Designing a minibinder against cold shock protein

The target, cold shock protein: MASGKVDFFNDTGGYGFISTDADDVDDDEDVFFHMEDVGGPDLEEGQEVEFDIESSPKGPRATNLVRNE

The starting 94-residue binder: SLSEEEKERIAARIREELKSIKNEKELAYLIFAQLIDIEDVEEDIQVIVILIKEAEEAGYSKEKIKRAFMKVFNRWAKYRNVEPLRSFLKRVLQ

In silico complex, binder last:
Amino acid sequence: MASGKVDFFNDTGGYGFISTDADDVDDDEDVFFHMEDVGGPDLEEGQEVEFDIESSPKGPRATNLVRNE
Amino acid sequence: SLSEEEKERIAARIREELKSIKNEKELAYLIFAQLIDIEDVEEDIQVIVILIKEAEEAGYSKEKIKRAFMKVFNRWAKYRNVEPLRSFLKRVLQ
């Protein structure tokens, strides 16, 4: 499980990107998430989160995303 | 391949999402999100055409659109061959 911060969230599209220091993510690479992979209440930009990283053919994705309070 | 009805639904969704983005970085995020689940290069190209059209109609310059797509393709280049897509983009936005 990694931690990061929601850097961008598009309410209309239901997706966002997370900035993270996780070792398995390049420093210049934000991690994509879709709202279907979010557990819990609504997210907003700047929200600190914990998540799992899943590999995909077009880059890493976040799953099991949970907000930190 | 996408039907005309499906293309119009995609175009309408992109048009609405473009209203909420503010800059080139966010345009690149929008592009990434529309394409991340597509596995077929020909379907990639069909959606790219829609993205370019909708972004130009929203007022983005060709240079800004090209830079945003290149950020997405440079990111994918770590994982797959992106030259067909780069070549297509260069031709369409020259």

The site lies across the target's strands, which display aromatic Phe8, Tyr15, Phe17, Phe32 and His34 alongside Asp7 and Arg61. Adjoining loops supply Thr12 and Gly13, acidic Asp26, Asp28, Glu29 and Asp30, and Lys58. All structures and binding effects here are computed, and none was measured. Each step edits the parent sequence, the best design so far, and is compared with it. Residues belong to the binder unless marked as the target's.

1. What follows from E17D, Y29I, D37P and K78G? Glu17 hydrogen-bonds to target Tyr15, Tyr29 lies against target Phe8 and Phe17, Asp37 pairs with target Arg61, and Lys78 with target Asp26 and Asp28. The predicted effect is strongly negative, and the starting design stays. No reliable binding arrangement emerges, so the blame cannot be divided among the edits.

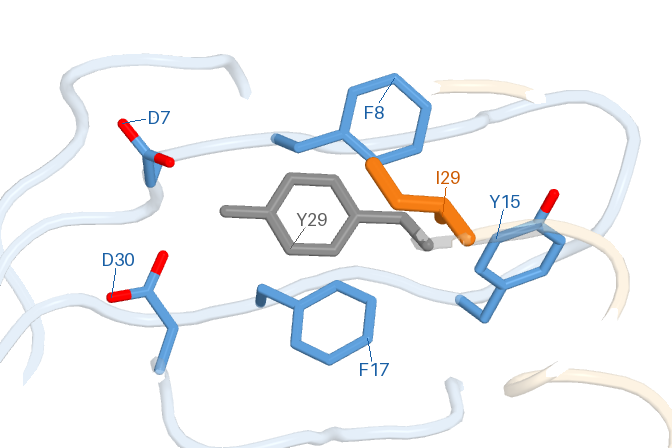
Y29I near target Asp7, Phe8, Phe17 and Asp30, with the old side chain gray, the new one orange and target residues blue. Here and below, any dashes link polar atoms that lie close in one sampled model; some don't hold up in repeat predictions, and the text doesn't count them.

2. How do K78I and R80L fare? Lys78 forms salt bridges with target Asp26 and Asp28, while Arg80 touches the like-charged target Lys58. The prediction is essentially unchanged, and the parent sequence is retained. Neither new residue keeps a lasting hold on the target. Lost attraction and relieved repulsion may cancel, or both may matter little.

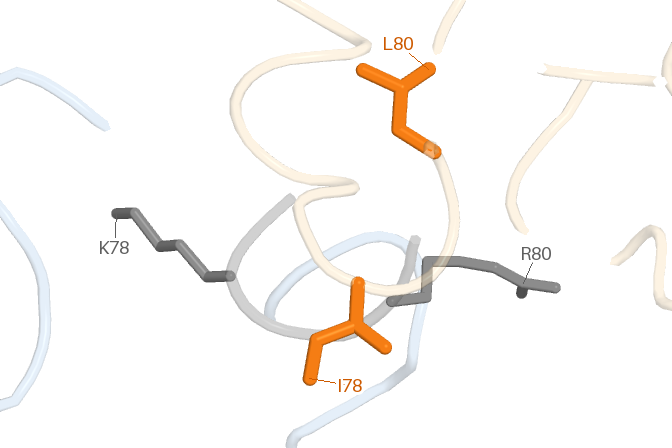
K78I and R80L, with the old binder laid onto the new pose and no target residue close enough to draw.

3. What do I36V and W76F do? Ile36 touches target Phe32 and Arg61, and Trp76 rests against target Lys58. The modelled interface improves, and both edits are carried forward. Val36 still meets target Phe32, Phe76 still meets target Lys58, and Tyr79 now reaches that lysine too. Smaller side chains may let the surfaces settle together, though neither edit is tested alone.

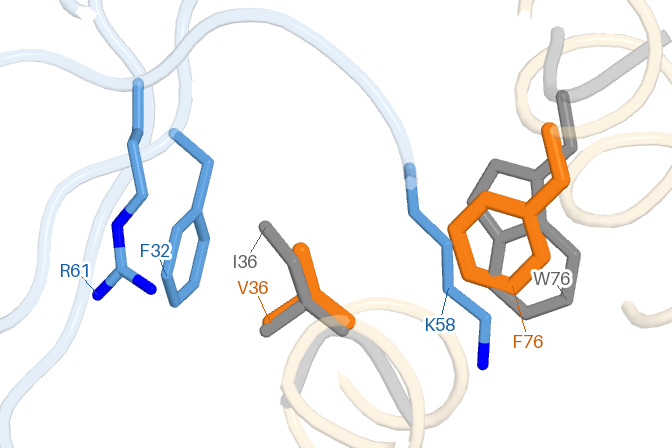
I36V and W76F with target Phe32, Lys58 and Arg61.

4. What about E17L, Y29M, A33M and Y79L? Glu17 and Tyr29 hydrogen-bond to target Tyr15 and Asp30 respectively, Ala33 sits against target Tyr15 and Phe32, and Tyr79 covers target Lys58 to Pro60. The design comes out far behind in the prediction and is dropped. It has no dependable placement on the target. Losing aromatic rings and polar groups together may cost more than the new nonpolar chains return.

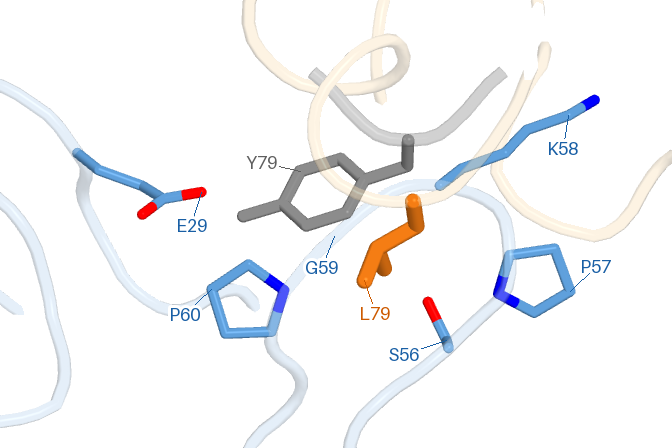
Y79L beside target Glu29, Lys58, Gly59 and Pro60.

5. Where do E26Q, F32Y, V36T and R80V lead? Glu26 touches target Phe8 near target Glu45, and Arg80 touches target Lys58. The binder's Phe32 meets target Phe17 and Phe32, and Val36 also meets the latter. This set is expected to enhance affinity and joins the parent sequence. The new residues keep those contacts, and Tyr29 regains a hydrogen bond to target Asp7. Removing like-charge pairings at 26 and 80 is a plausible reason, but credit belongs to the set.

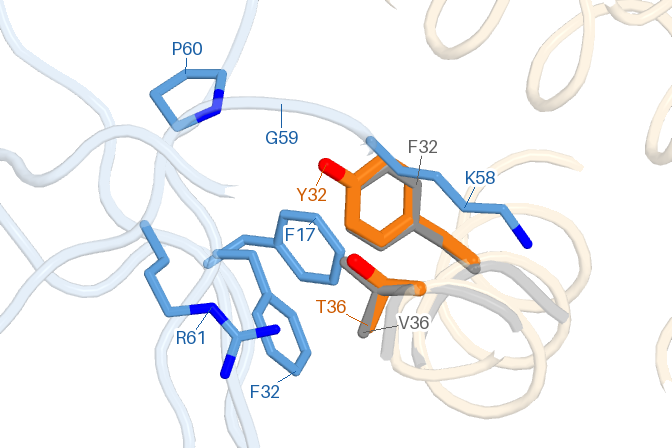
F32Y and V36T with target Phe17, Phe32 and Arg61.

6. What is the effect of Y29H alone? Tyr29 lies against target Phe8 and Phe17 and hydrogen-bonds to target Asp7 and Asp30. The edit is expected to hurt, so tyrosine stays. His29 keeps the ring contacts but makes neither hydrogen bond. Tyrosine probably suits this spot because its ring covers the aromatics while its hydroxyl reaches the acids.

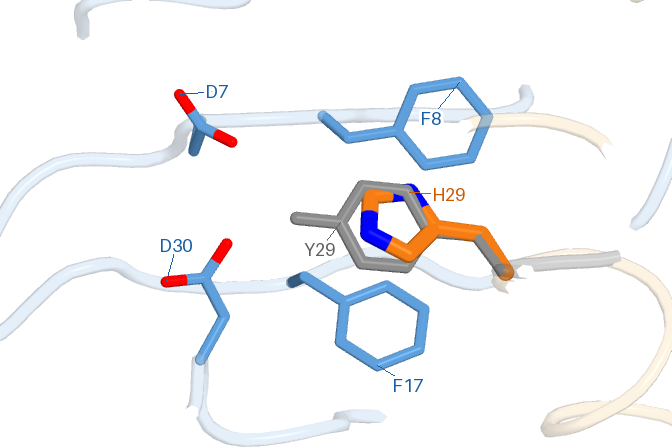
Y29H among target Asp7, Phe8, Phe17 and Asp30.

7. How does R75Q compare? Arg75 touches target Glu29 and hydrogen-bonds to the backbone of target Asp30. The predicted effect is positive, and Gln75 is adopted. It still touches target Glu29 but bonds to the backbone of target Asp28. Tyr79 gains a hydrogen bond to target Glu29, and Tyr29 closes against target Asp30. Even beside an acidic loop, a shorter neutral side chain may fit better than a positive one.

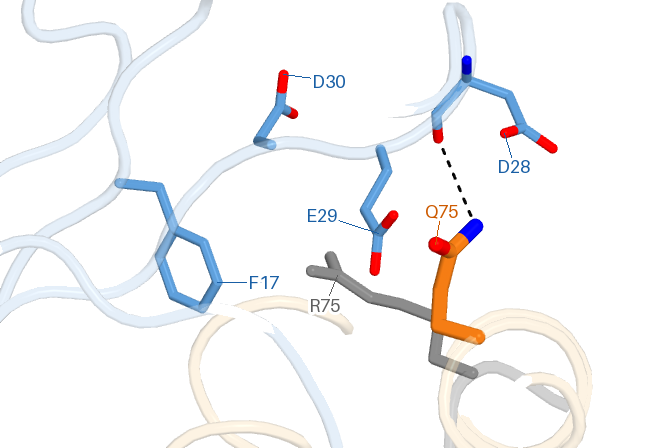
R75Q beside target Asp28, Glu29 and Asp30.

8. What happens with K25V and D44S? Lys25 forms a salt bridge with target Asp7, and Asp44 forms one with target Lys58. The design comes out level in the prediction, and the parent sequence stands. Val25 has no persistent contact, Ser44 only grazes target Lys58, and Tyr32 bonds to that lysine's backbone. The bridges may be worth little, as is common for charge pairs exposed to water.

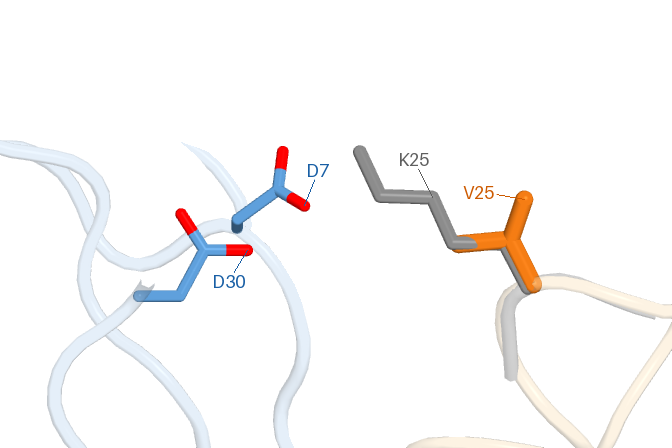
K25V near target Asp7 and Asp30.

9. What comes of Y29H, Y32H, T36V and F73L? Tyr29 bonds to target Asp7 and Asp30, Tyr32 meets target Phe17 and Phe32, Thr36 touches the latter, and Phe73 has no regular target contact. The modelled interface deteriorates, and the edits are discarded. His29 retains the bond to target Asp30 only, and His32 loses target Phe32. Val36 and Leu73 change no contacts. Y29H could account for the decline, given step 6, though the smaller ring at 32 may contribute.

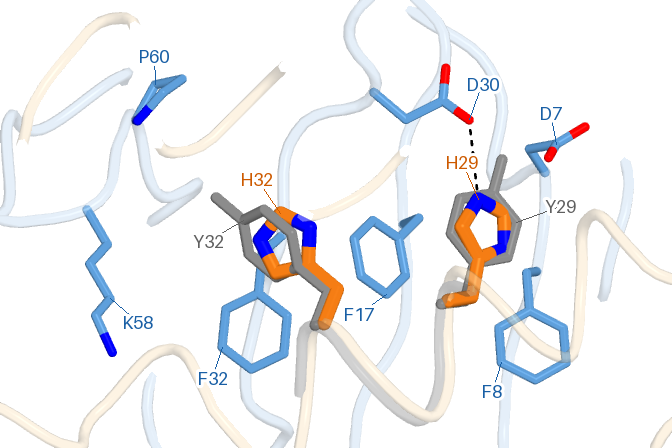
Y29H and Y32H with target Asp7, Phe8, Phe17, Asp30 and Phe32.

10. How does the binder respond to E17K, Q26A, A33Y and D37E? Glu17 bonds to target Tyr15, Gln26 touches target Phe8, Ala33 meets target Tyr15 and Phe32, and Asp37 bonds to target His34 and Arg61. These edits are expected to reduce affinity sharply and are not kept. Lys17 loses the bond to target Tyr15, while Ala26 keeps its contact. Tyr33 takes over the bond to target His34 from position 37, where glutamate keeps the salt bridge. Despite added contacts, the large ring at 33 may disturb a close fit.

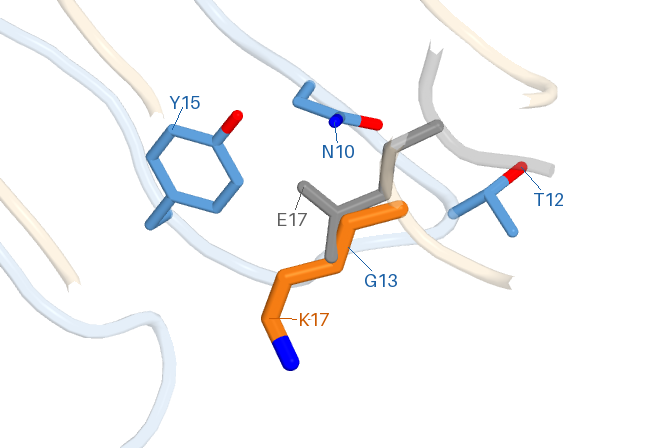
E17K near target Asn10, Thr12, Gly13 and Tyr15.

11. What results from E17S, L30F, A33F and T36D? Glu17 bonds to target Tyr15, which Leu30 just brushes and Ala33 touches, while Ala33 and Thr36 both meet target Phe32. The design falls far behind in the prediction, leaving the parent sequence in place. Ser17 disengages, both new rings meet target Tyr15, and Asp36 puts a charge against target Phe32. Ile21, Lys25 and Tyr29 lose interactions, suggesting that added bulk shifts the binder.

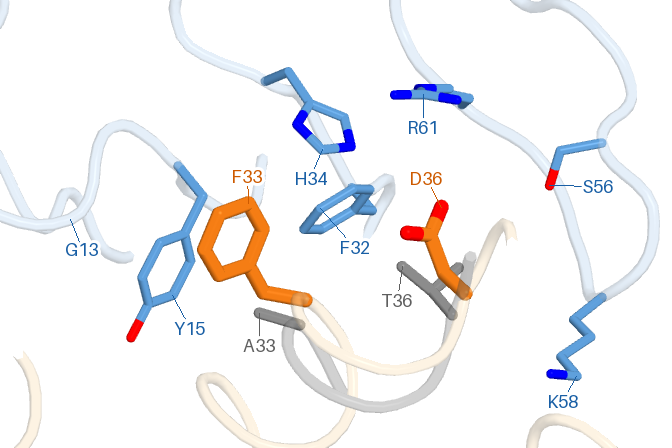
A33F and T36D with target Tyr15, Phe32 and His34.

12. What is the outcome of E17P and L35W? Glu17 touches target Thr12 and Gly13 and bonds to target Tyr15, while Leu35 makes a backbone hydrogen bond with target Lys58. The modelled interface deteriorates badly, and neither edit survives. Pro17 keeps the loop contacts without the bond, and Trp35 leans on target Lys58 without the backbone bond. Proline may also distort the first helix, but either edit could be responsible.

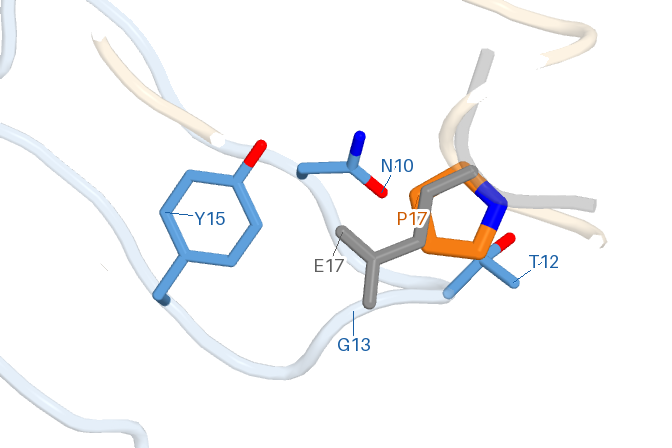
E17P beside target Thr12, Gly13 and Tyr15.

13. What does D44I do by itself? Asp44 forms a salt bridge with target Lys58. The predicted effect is neutral, so aspartate remains. Ile44 hardly reaches the lysine, and a hydrogen bond to it from Tyr32 appears as the one from Leu35 disappears. Together with step 8, this suggests that the salt bridge is dispensable.

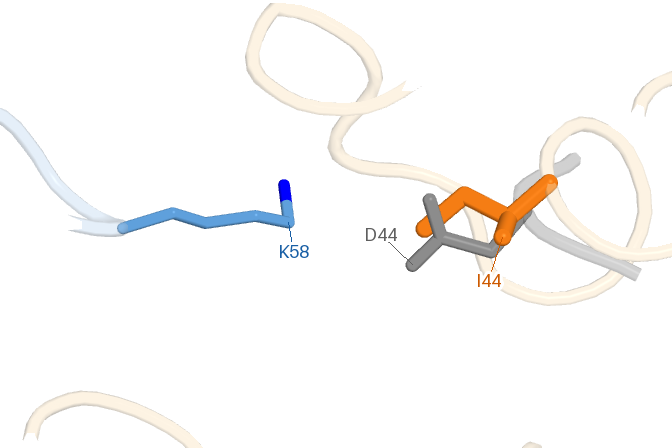
D44I beside target Lys58.

14. And A33M on its own? Ala33 nestles against target Tyr15 and Phe32. The edit is expected to hurt greatly, and alanine stays. Met33 touches target Tyr15 and Phe17, but Tyr32 and Thr36 both lose target Phe32, and Asp37 loses target Arg61. Alanine appears to fill a snug nonpolar space, and methionine probably pries its neighbors away. Similar crowding may have contributed in steps 4, 10 and 11.

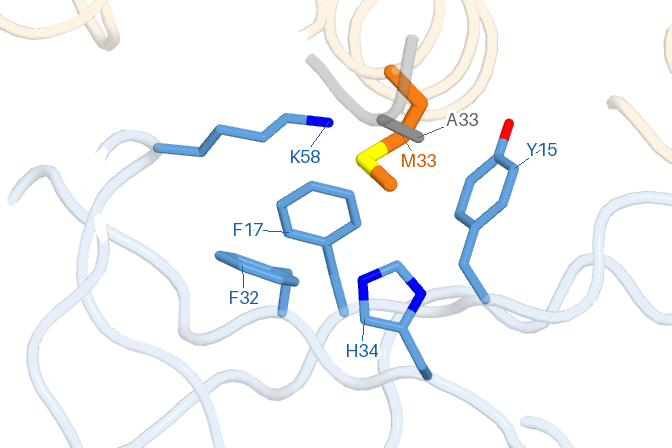
A33M among target Tyr15, Phe17, Phe32 and His34.

15. How do E17W and I38V turn out? Glu17 touches target Thr12 and Gly13 and bonds to target Tyr15, and the backbone of Ile38 bonds to target Lys58. The predicted effect is negative, and the pair is set aside. Val38 preserves its bond. Trp17 gains a backbone bond with target Asn10 but loses the bond to target Tyr15 and the contact with target Thr12. Position 17 is the likelier cause, though it is not isolated.

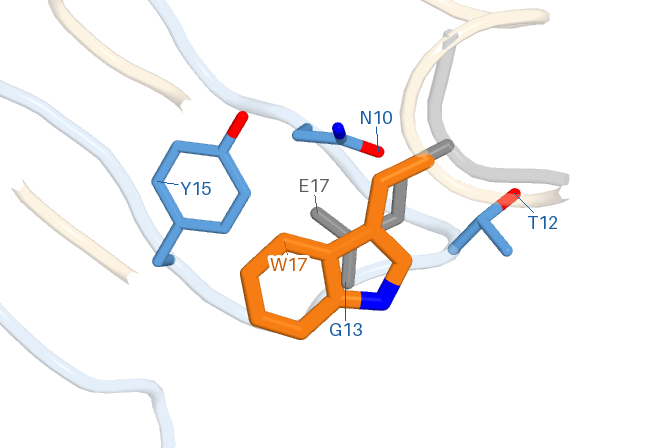
E17W near target Asn10, Thr12, Gly13 and Tyr15.

16. What do A33S, D37T, E39Q and Y79W bring? Ala33 meets target Tyr15 and Phe32, Asp37 bonds to target His34 and Arg61, and Glu39 skims target Pro57. Tyr79 bonds to target Glu29 and covers target Lys58 to Pro60. A large drop in affinity is predicted, so the parent sequence is kept. Ser33 bonds to target Tyr15 but leaves target Phe32, Thr37 and Gln39 lack stable contacts, and Trp79 shifts toward target Pro57, away from target Glu29. These losses probably add up.

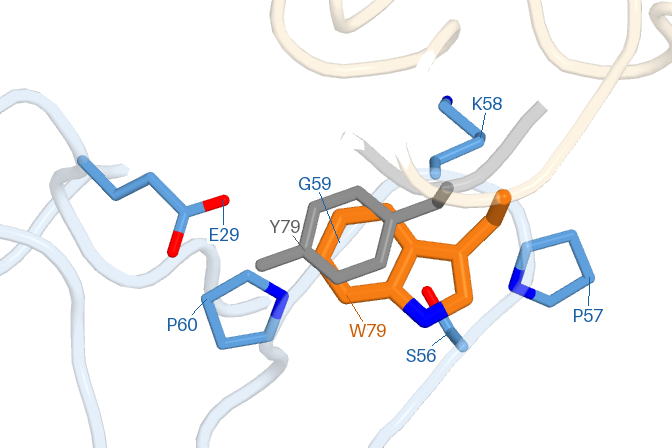
Y79W with target Glu29, Pro57, Lys58, Gly59 and Pro60.

The best design overall comes from step 7 and carries E26Q, F32Y, I36T, R75Q, W76F and R80V. Its interface is confidently modelled, and it comes out far ahead of the start in the prediction.

Its sequence: SLSEEEKERIAARIREELKSIKNEKQLAYLIYAQLTDIEDVEEDIQVIVILIKEAEEAGYSKEKIKRAFMKVFNQFAKYVNVEPLRSFLKRVLQ

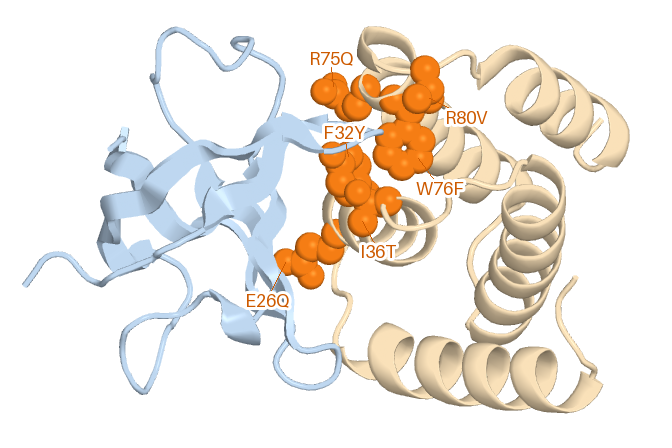
The final complex, with the target pale blue, the binder pale orange and side chains that differ from the start as orange spheres.

The predictions favor a second helix fitted closely to the target's aromatic face. Single edits give the clearest evidence: tyrosine at 29 to bridge the target's rings and acids, small nonpolar alanine at 33, and, on the fourth helix, glutamine over arginine at 75.

Grouped edits suggest a large aromatic at 32, compact threonine or valine at 36, phenylalanine at 76, and uncharged residues at 26 and 80, which face like charges in the starting design. They also favor keeping Glu17 for target Tyr15, Asp37 for target His34 and Arg61, and Tyr79 for target Glu29. The salt bridge at 44 seems optional, as do those at 25 and 78, with less certainty. The predictions argue against bulk at 33, histidine at 29, and trading established hydrogen bonds for extra side-chain contact.